Target, a clan AA aspartic protease from Thermoprotei: MVGRVYIPIECTRFVESFSGKVPALRVKFYNFLGEELGPLDIPIDTGFSGSIMVETEEYDFFRVGELPRELWRTYRTLTGPLPMRTARAILEVGGKKLEVFVESPYYGGGKRLVGREVLSQLVLVLDSINYETCIAETGEK

Starting design, an 85-residue minibinder: DEEREARLLALAEELFEASSEEAMRAVAERLVEEFGPDAERIVETPEGIRVGVRLRADDDGYIEYLVAIRLPDGRVRNIAGRIRR

The site includes the target's loop residues Phe32, Leu33 and Val64 to Pro68, along with the charged strand residues Glu35, Arg88 and Glu99. The binder meets them with four strands. None of these binders has been made or assayed, so all structures and outcomes are computed.

What does Val53Arg, in the binder's second strand, do?

It is predicted to impair binding severely. Val53 only grazes the target's Phe32, and with arginine there is no reliable bound pose. Side chains alternate sides along a strand, so this one probably points into the binder's core, where a charge is costly. The starting design remains the incumbent, the best design so far and the base for the next variant.

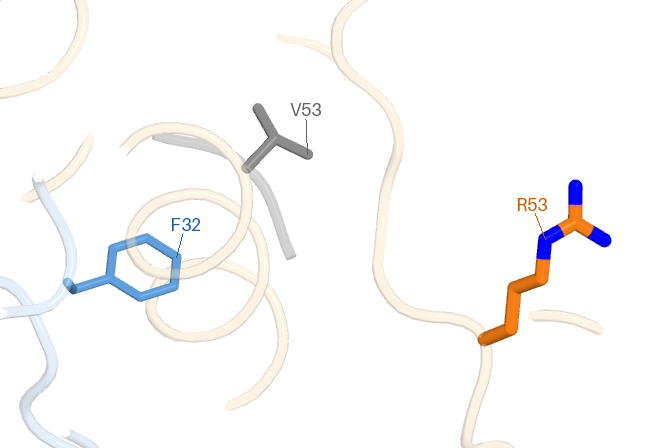
Val53Arg beside target Phe32, with the old side chain gray, the new one orange and target residues blue. Each close-up shows one of several predicted models, with close polar atoms joined by dashes; some don't hold up in repeat predictions, and the text doesn't count them.

How does Val51Glu, in the same strand, fare?

Predicted binding is greatly impaired, and the change is dropped. Valine brushes the target's Leu33, whereas the glutamate variant cannot be placed with confidence. This position probably faces inward too, where a carboxylate would be deprived of water.

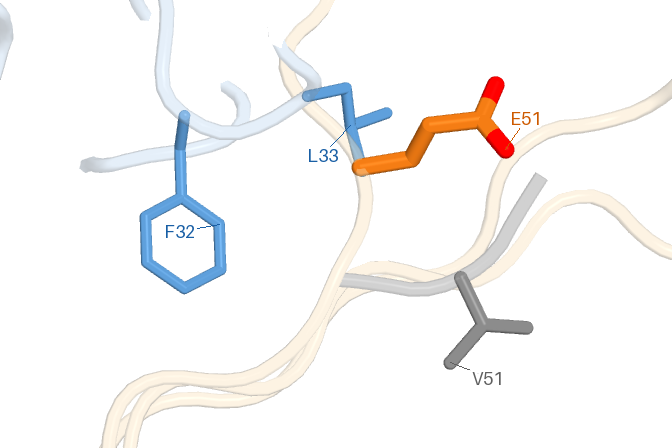
Val51Glu with target Phe32 and Leu33.

What follows from Arg70Phe in the third strand?

It is expected to impair binding sharply, so arginine stays. Arg70 lies against the target's Glu35 and forms a salt bridge with it. A neutral ring cannot supply that pairing, which may be why no dependable complex emerges.

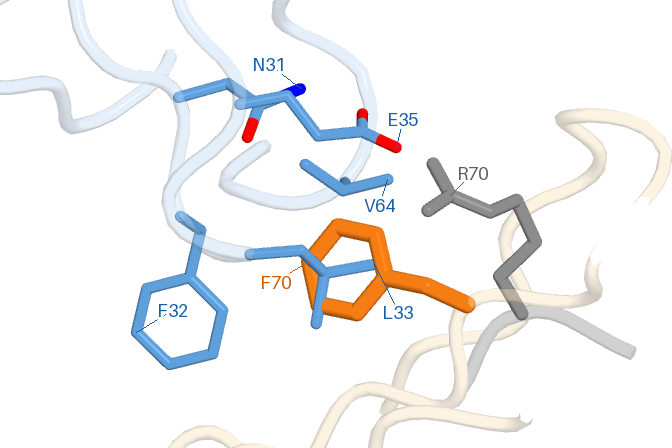
Arg70Phe with target Leu33, Glu35 and Val64.

What is the effect of Arg56Leu in the second strand?

The change is predicted to impair binding and is set aside. Leucine gives up arginine's salt bridge to target Glu99 and rests against target Arg88, while the binder's Arg54 loses its own packing there. The new contact apparently does not repay those losses.

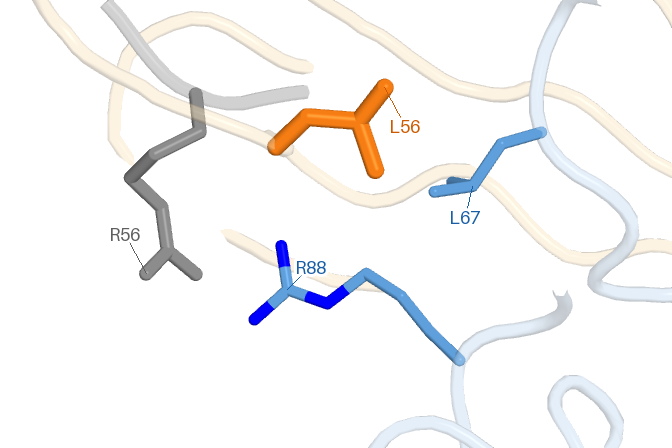
Arg56Leu with target Leu67 and Arg88.

How about Arg54Phe, also in the second strand?

It is predicted to improve binding and becomes the incumbent. Arg54 touches the target's Phe32 and Arg88 and pairs with its Glu99, but holds a positive charge close to Arg88. Phenylalanine keeps both packing contacts without that repulsion, and aromatic rings sit well against other rings and arginine's flat end.

These benefits seem to outweigh the lost salt bridge and some costs elsewhere. Binder Arg56 now lies near target Arg88, binder Ala68 leaves target Val64, and binder Asn78 loses its hydrogen bond to the backbone of target Glu66.

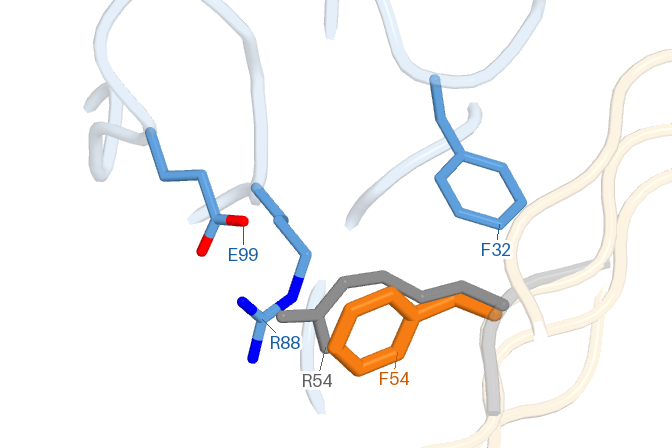
Arg54Phe with target Phe32, Arg88 and Glu99.

What happens with Glu40Phe + Asn78Phe, in the first and fourth strands?

Together they are predicted to impair binding heavily, and neither is kept. In the incumbent, Glu40 sits near the like-charged target Glu99, and Asn78 hydrogen-bonds to the backbone of target Val64. The variant has no trustworthy pose. Losing that bond could matter, but neither change is tested alone.

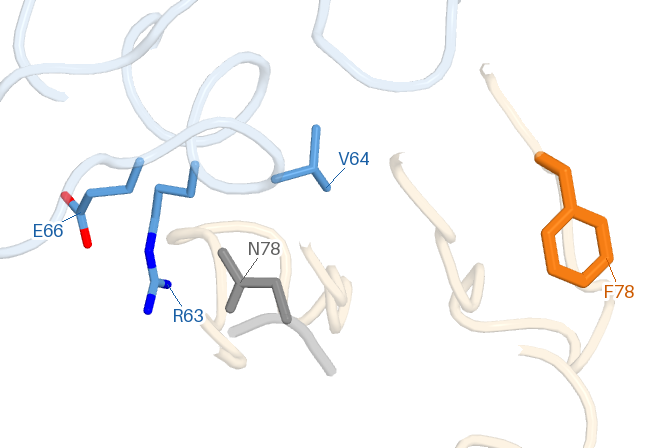
Asn78Phe with target Arg63, Val64 and Glu66.

Where does Gly52Asp, in the second strand, lead?

Modelled binding is badly impaired, so glycine stays. Gly52 lies just within reach of the target's Phe32 and Leu33, and the aspartate variant finds no convincing fit. There is probably little room for a side chain, least of all a charged one, against these nonpolar residues.

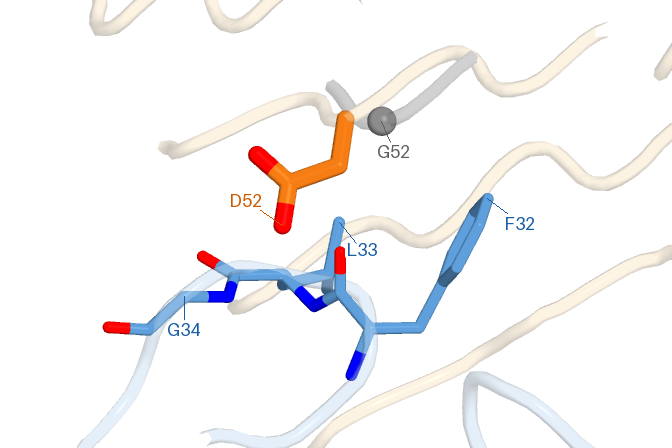
Gly52Asp with target Phe32, Leu33 and Gly34.

What does Leu66Tyr do in the third strand?

It is predicted to impair binding greatly and is discarded. Leucine nestles against the target's Phe32 and Gly65, but with tyrosine the binder's placement becomes uncertain. The rigid ring may be too large for that space.

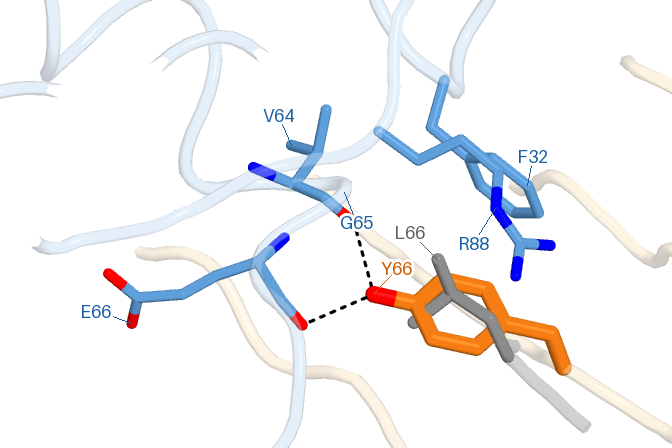
Leu66Tyr with target Phe32, Gly65 and Arg88.

How does Arg70Met compare with the incumbent?

It is expected to impair binding severely, and the incumbent stands. Here Arg70 touches target Leu33 as well as pairing with target Glu35. Methionine is also long and flexible, yet yields no reliable pose, suggesting that the charge matters.

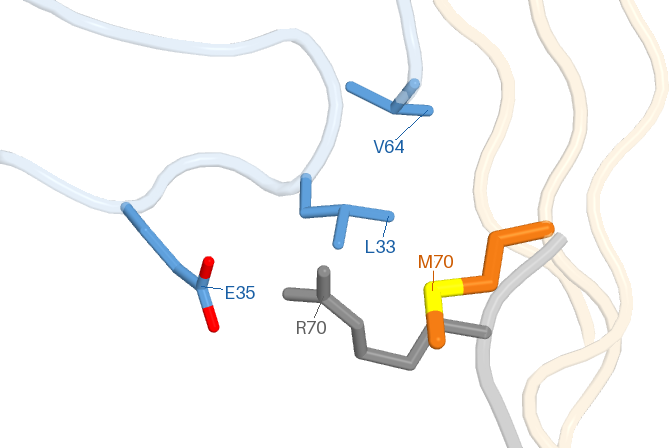
Arg70Met with target Leu33, Glu35 and Val64.

What comes of Val53Trp?

Predicted binding is strongly impaired, so valine remains. Its glancing contact with target Phe32 gives way to a complex that cannot be modelled confidently. Tryptophan's bulk may disturb the core behind the binding surface.

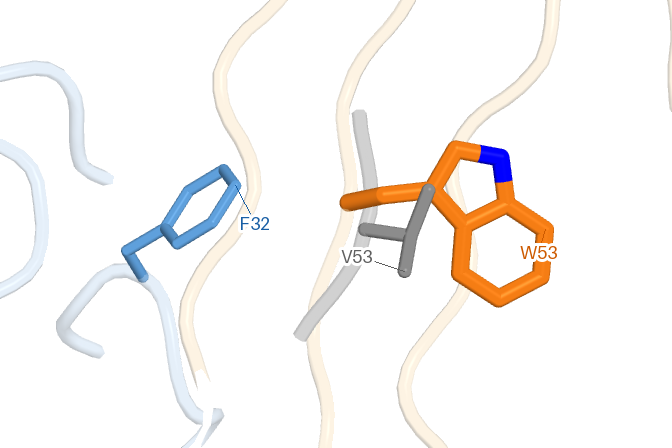
Val53Trp with target Phe32.

How does the pair Arg50Leu + Arg70Leu perform?

It is predicted to impair binding drastically and is not adopted. Arg50, in the second strand, hydrogen-bonds to the backbone of target Leu33, Arg70 pairs with target Glu35, and both lean on Leu33. Leucines can make neither polar interaction, which may explain the lack of a credible pose, though each change's share is unknown.

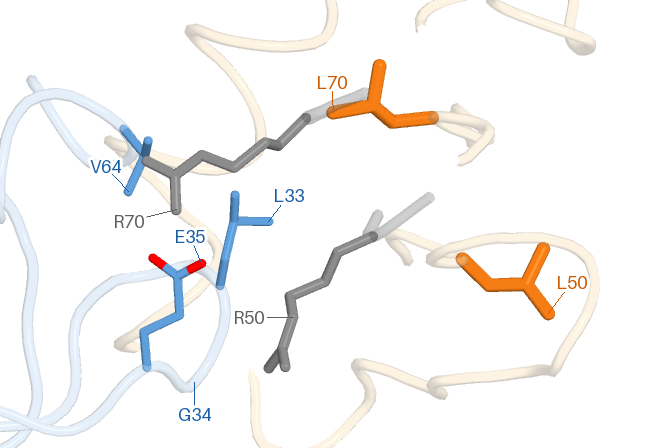
Arg50Leu + Arg70Leu with target Leu33, Gly34, Glu35 and Val64.

And Arg56Val?

This change is expected to impair binding sharply, so Arg56 is retained. Valine removes a positive charge near target Arg88 but also the salt bridge to target Glu99, and no clear bound arrangement remains. As with leucine, a short nonpolar side chain seems a poor exchange for that bridge.

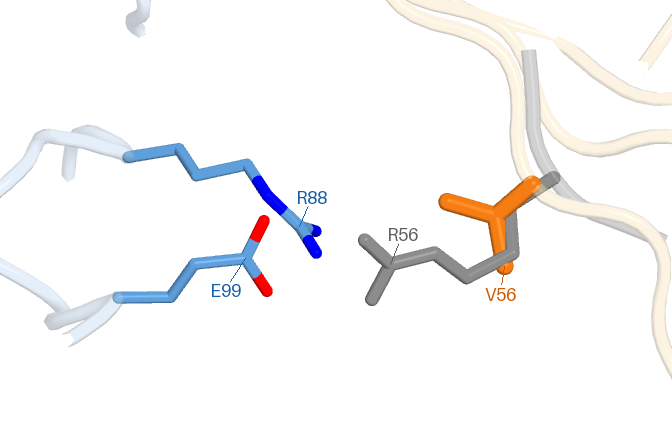
Arg56Val with target Arg88 and Glu99.

What does Ala68Leu bring to the third strand?

It greatly impairs computed binding and is dropped. Alanine's methyl group fits against the target's Phe32 and Leu33, whereas the leucine variant has no secure placement. A larger side chain probably holds the two surfaces apart.

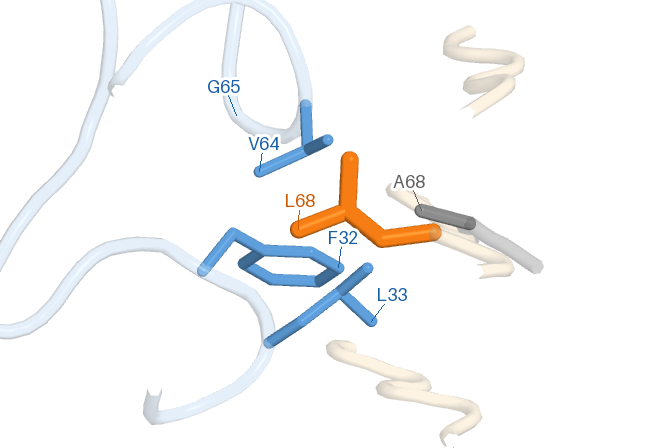
Ala68Leu with target Phe32, Leu33, Val64 and Gly65.

What is the result of Val67Asn + Arg70His, both in the third strand?

The pair is predicted to impair binding severely, leaving the incumbent in place. Val67 only skims target Phe32, while Arg70 contacts target Leu33 and Glu35. The variant's pose is unresolved. Asparagine may unsettle the core, and the shorter, mostly neutral histidine may forfeit the salt bridge, but the effects cannot be separated.

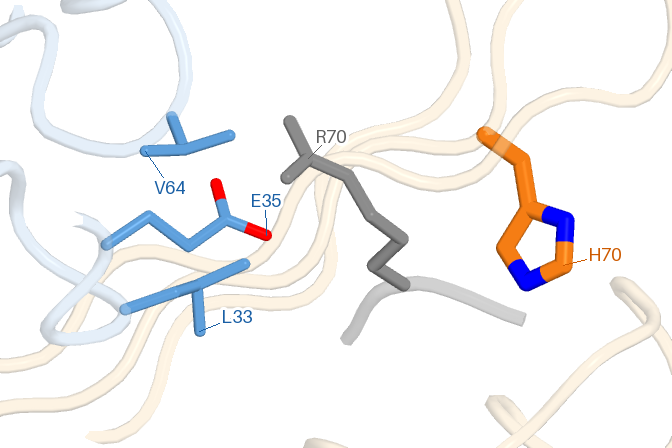
Arg70His with target Leu33, Glu35 and Val64.

How does Val53Phe turn out?

It is predicted to impair binding and is not kept. Valine's faint touch on target Phe32 is replaced by no lasting contact. Binder Phe54 gains packing on target Glu99, as do binder Ala68 and Asn78 on target Val64. However, Ala68 leaves Phe32, and Asn78 loses its hydrogen bond to Val64's backbone. Extra bulk behind the sheet may distort its binding face.

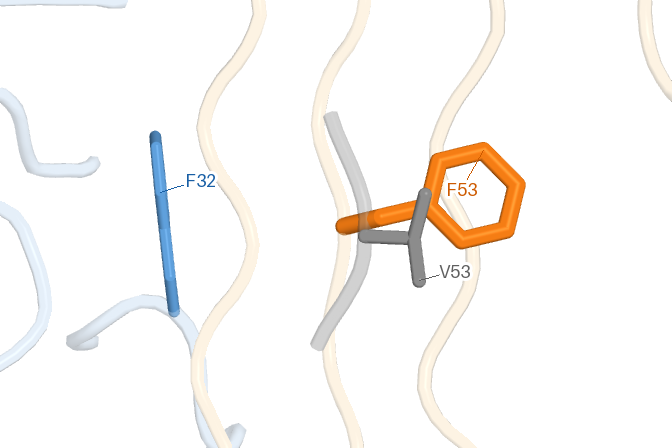
Val53Phe with target Phe32.

What about Ile42Val in the first strand?

Modelled binding is impaired, so isoleucine stays. Both side chains rest on target Leu33, and the contacts do not explain the difference. Valine, one carbon smaller, may cover it less fully.

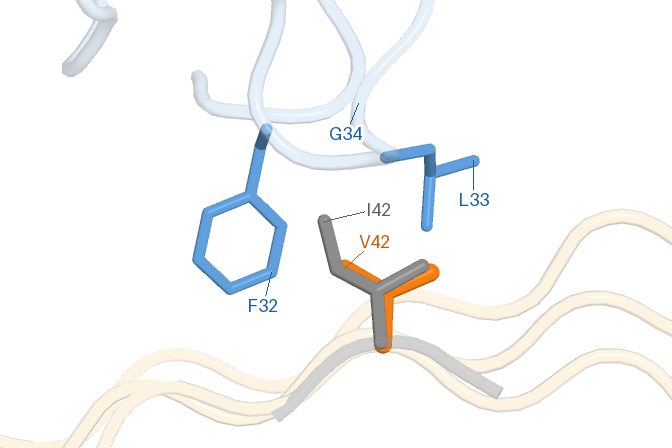
Ile42Val with target Phe32, Leu33 and Gly34.

What comes of Leu66Gln?

It is predicted to improve binding and is carried forward. Glutamine preserves leucine's packing against target Phe32 and Gly65, and adds hydrogen bonds to the target's Arg88 and the backbone of its Gly65 and Glu66. Binder Asn78 regains its bond to that Glu66 backbone, and binder Arg56 no longer sits close to Arg88. A slim, flexible amide seems to satisfy polar groups that leucine cannot.

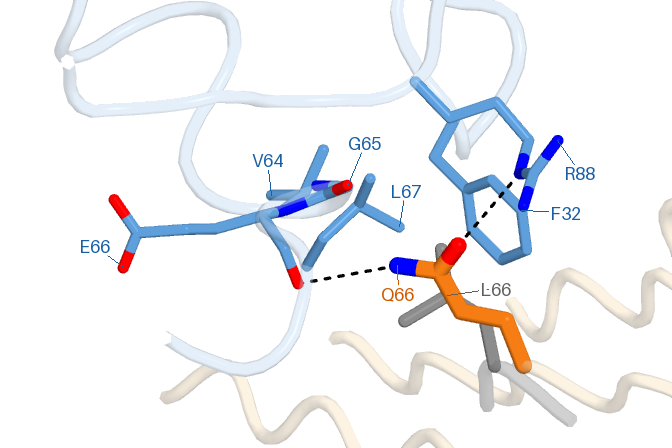
Leu66Gln with target Phe32, Gly65, Glu66 and Arg88.

How does Gln66Phe + Arg70Phe fare?

Predicted binding is heavily impaired, and the incumbent holds. Neither ring keeps a steady hold on the target, so Gln66's hydrogen bonds and Arg70's salt bridge vanish along with their packing. The binder shifts, taking Ile42 off target Leu33 and Phe54 off target Phe32. Arg70Phe is damaging alone in the starting design, so the part played by Gln66Phe is uncertain.

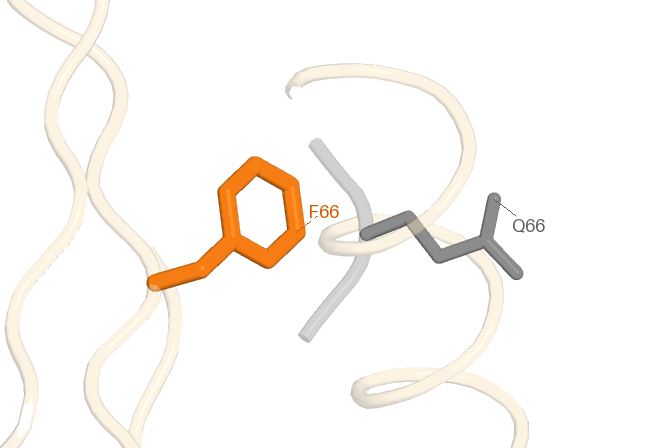
Close-up of the binder's Gln66Phe.

What does Glu40Asn + Tyr65Phe do, in the first and third strands?

The pair is predicted to improve binding and becomes the incumbent. Asn40 hydrogen-bonds to target Glu99, where glutamate presents a like charge, and binder Ile42 gains contact with target Gly34. Neither residue at binder position 65 touches the target consistently. Turning repulsion into a hydrogen bond is a plausible reason, but no variant isolates either change.

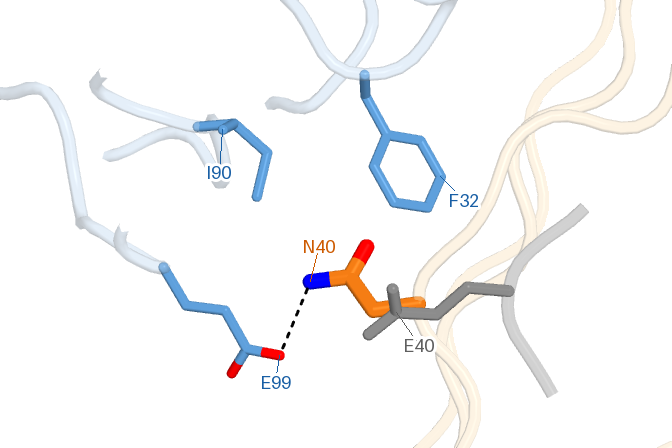
Glu40Asn with target Phe32, Ile90 and Glu99.

The best design overall carries Glu40Asn + Arg54Phe + Tyr65Phe + Leu66Gln, which together are predicted to improve binding greatly over the start: DEEREARLLALAEELFEASSEEAMRAVAERLVEEFGPDANRIVETPEGIRVGVFLRADDDGYIEFQVAIRLPDGRVRNIAGRIRR

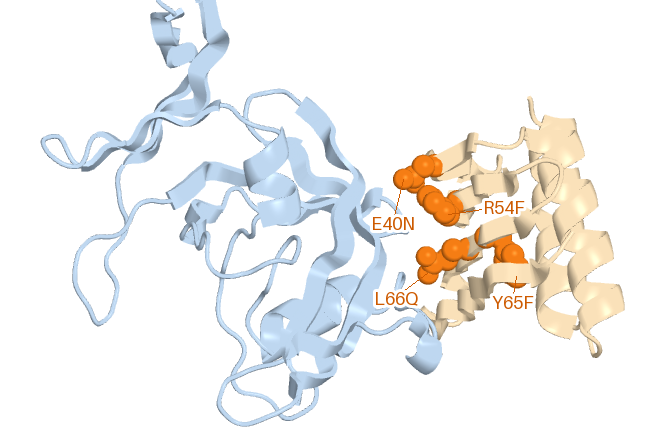
The final complex, with the target pale blue, the binder pale orange and side chains that differ from the start as orange spheres.

Against this target, the predictions favor a close fit around its Phe32 and Leu33: an aromatic ring at binder position 54, isoleucine at 42, and very small residues at 52 and 68. The binder's Val76 and Ala80 extend that packing to the target's Val64 and Pro68, respectively. The backbone of the target's Val64 to Glu66 appears best served by amides, the binder's Gln66 and Asn78, while binder Arg50 bonds to the backbone of target Leu33.

Around this center, the predictions favor complementary charges, pairing binder Arg70 with target Glu35 and binder Arg56 with target Glu99. Binder Glu64, never varied, pairs with target Arg88, and a neutral hydrogen-bonding residue at binder position 40 may suit Glu99. The predictions argue against removing the arginine at 56 or 70, putting a ring at 66, enlarging 52 or 68, and placing charge or bulk where the binder's valines seem to face its core.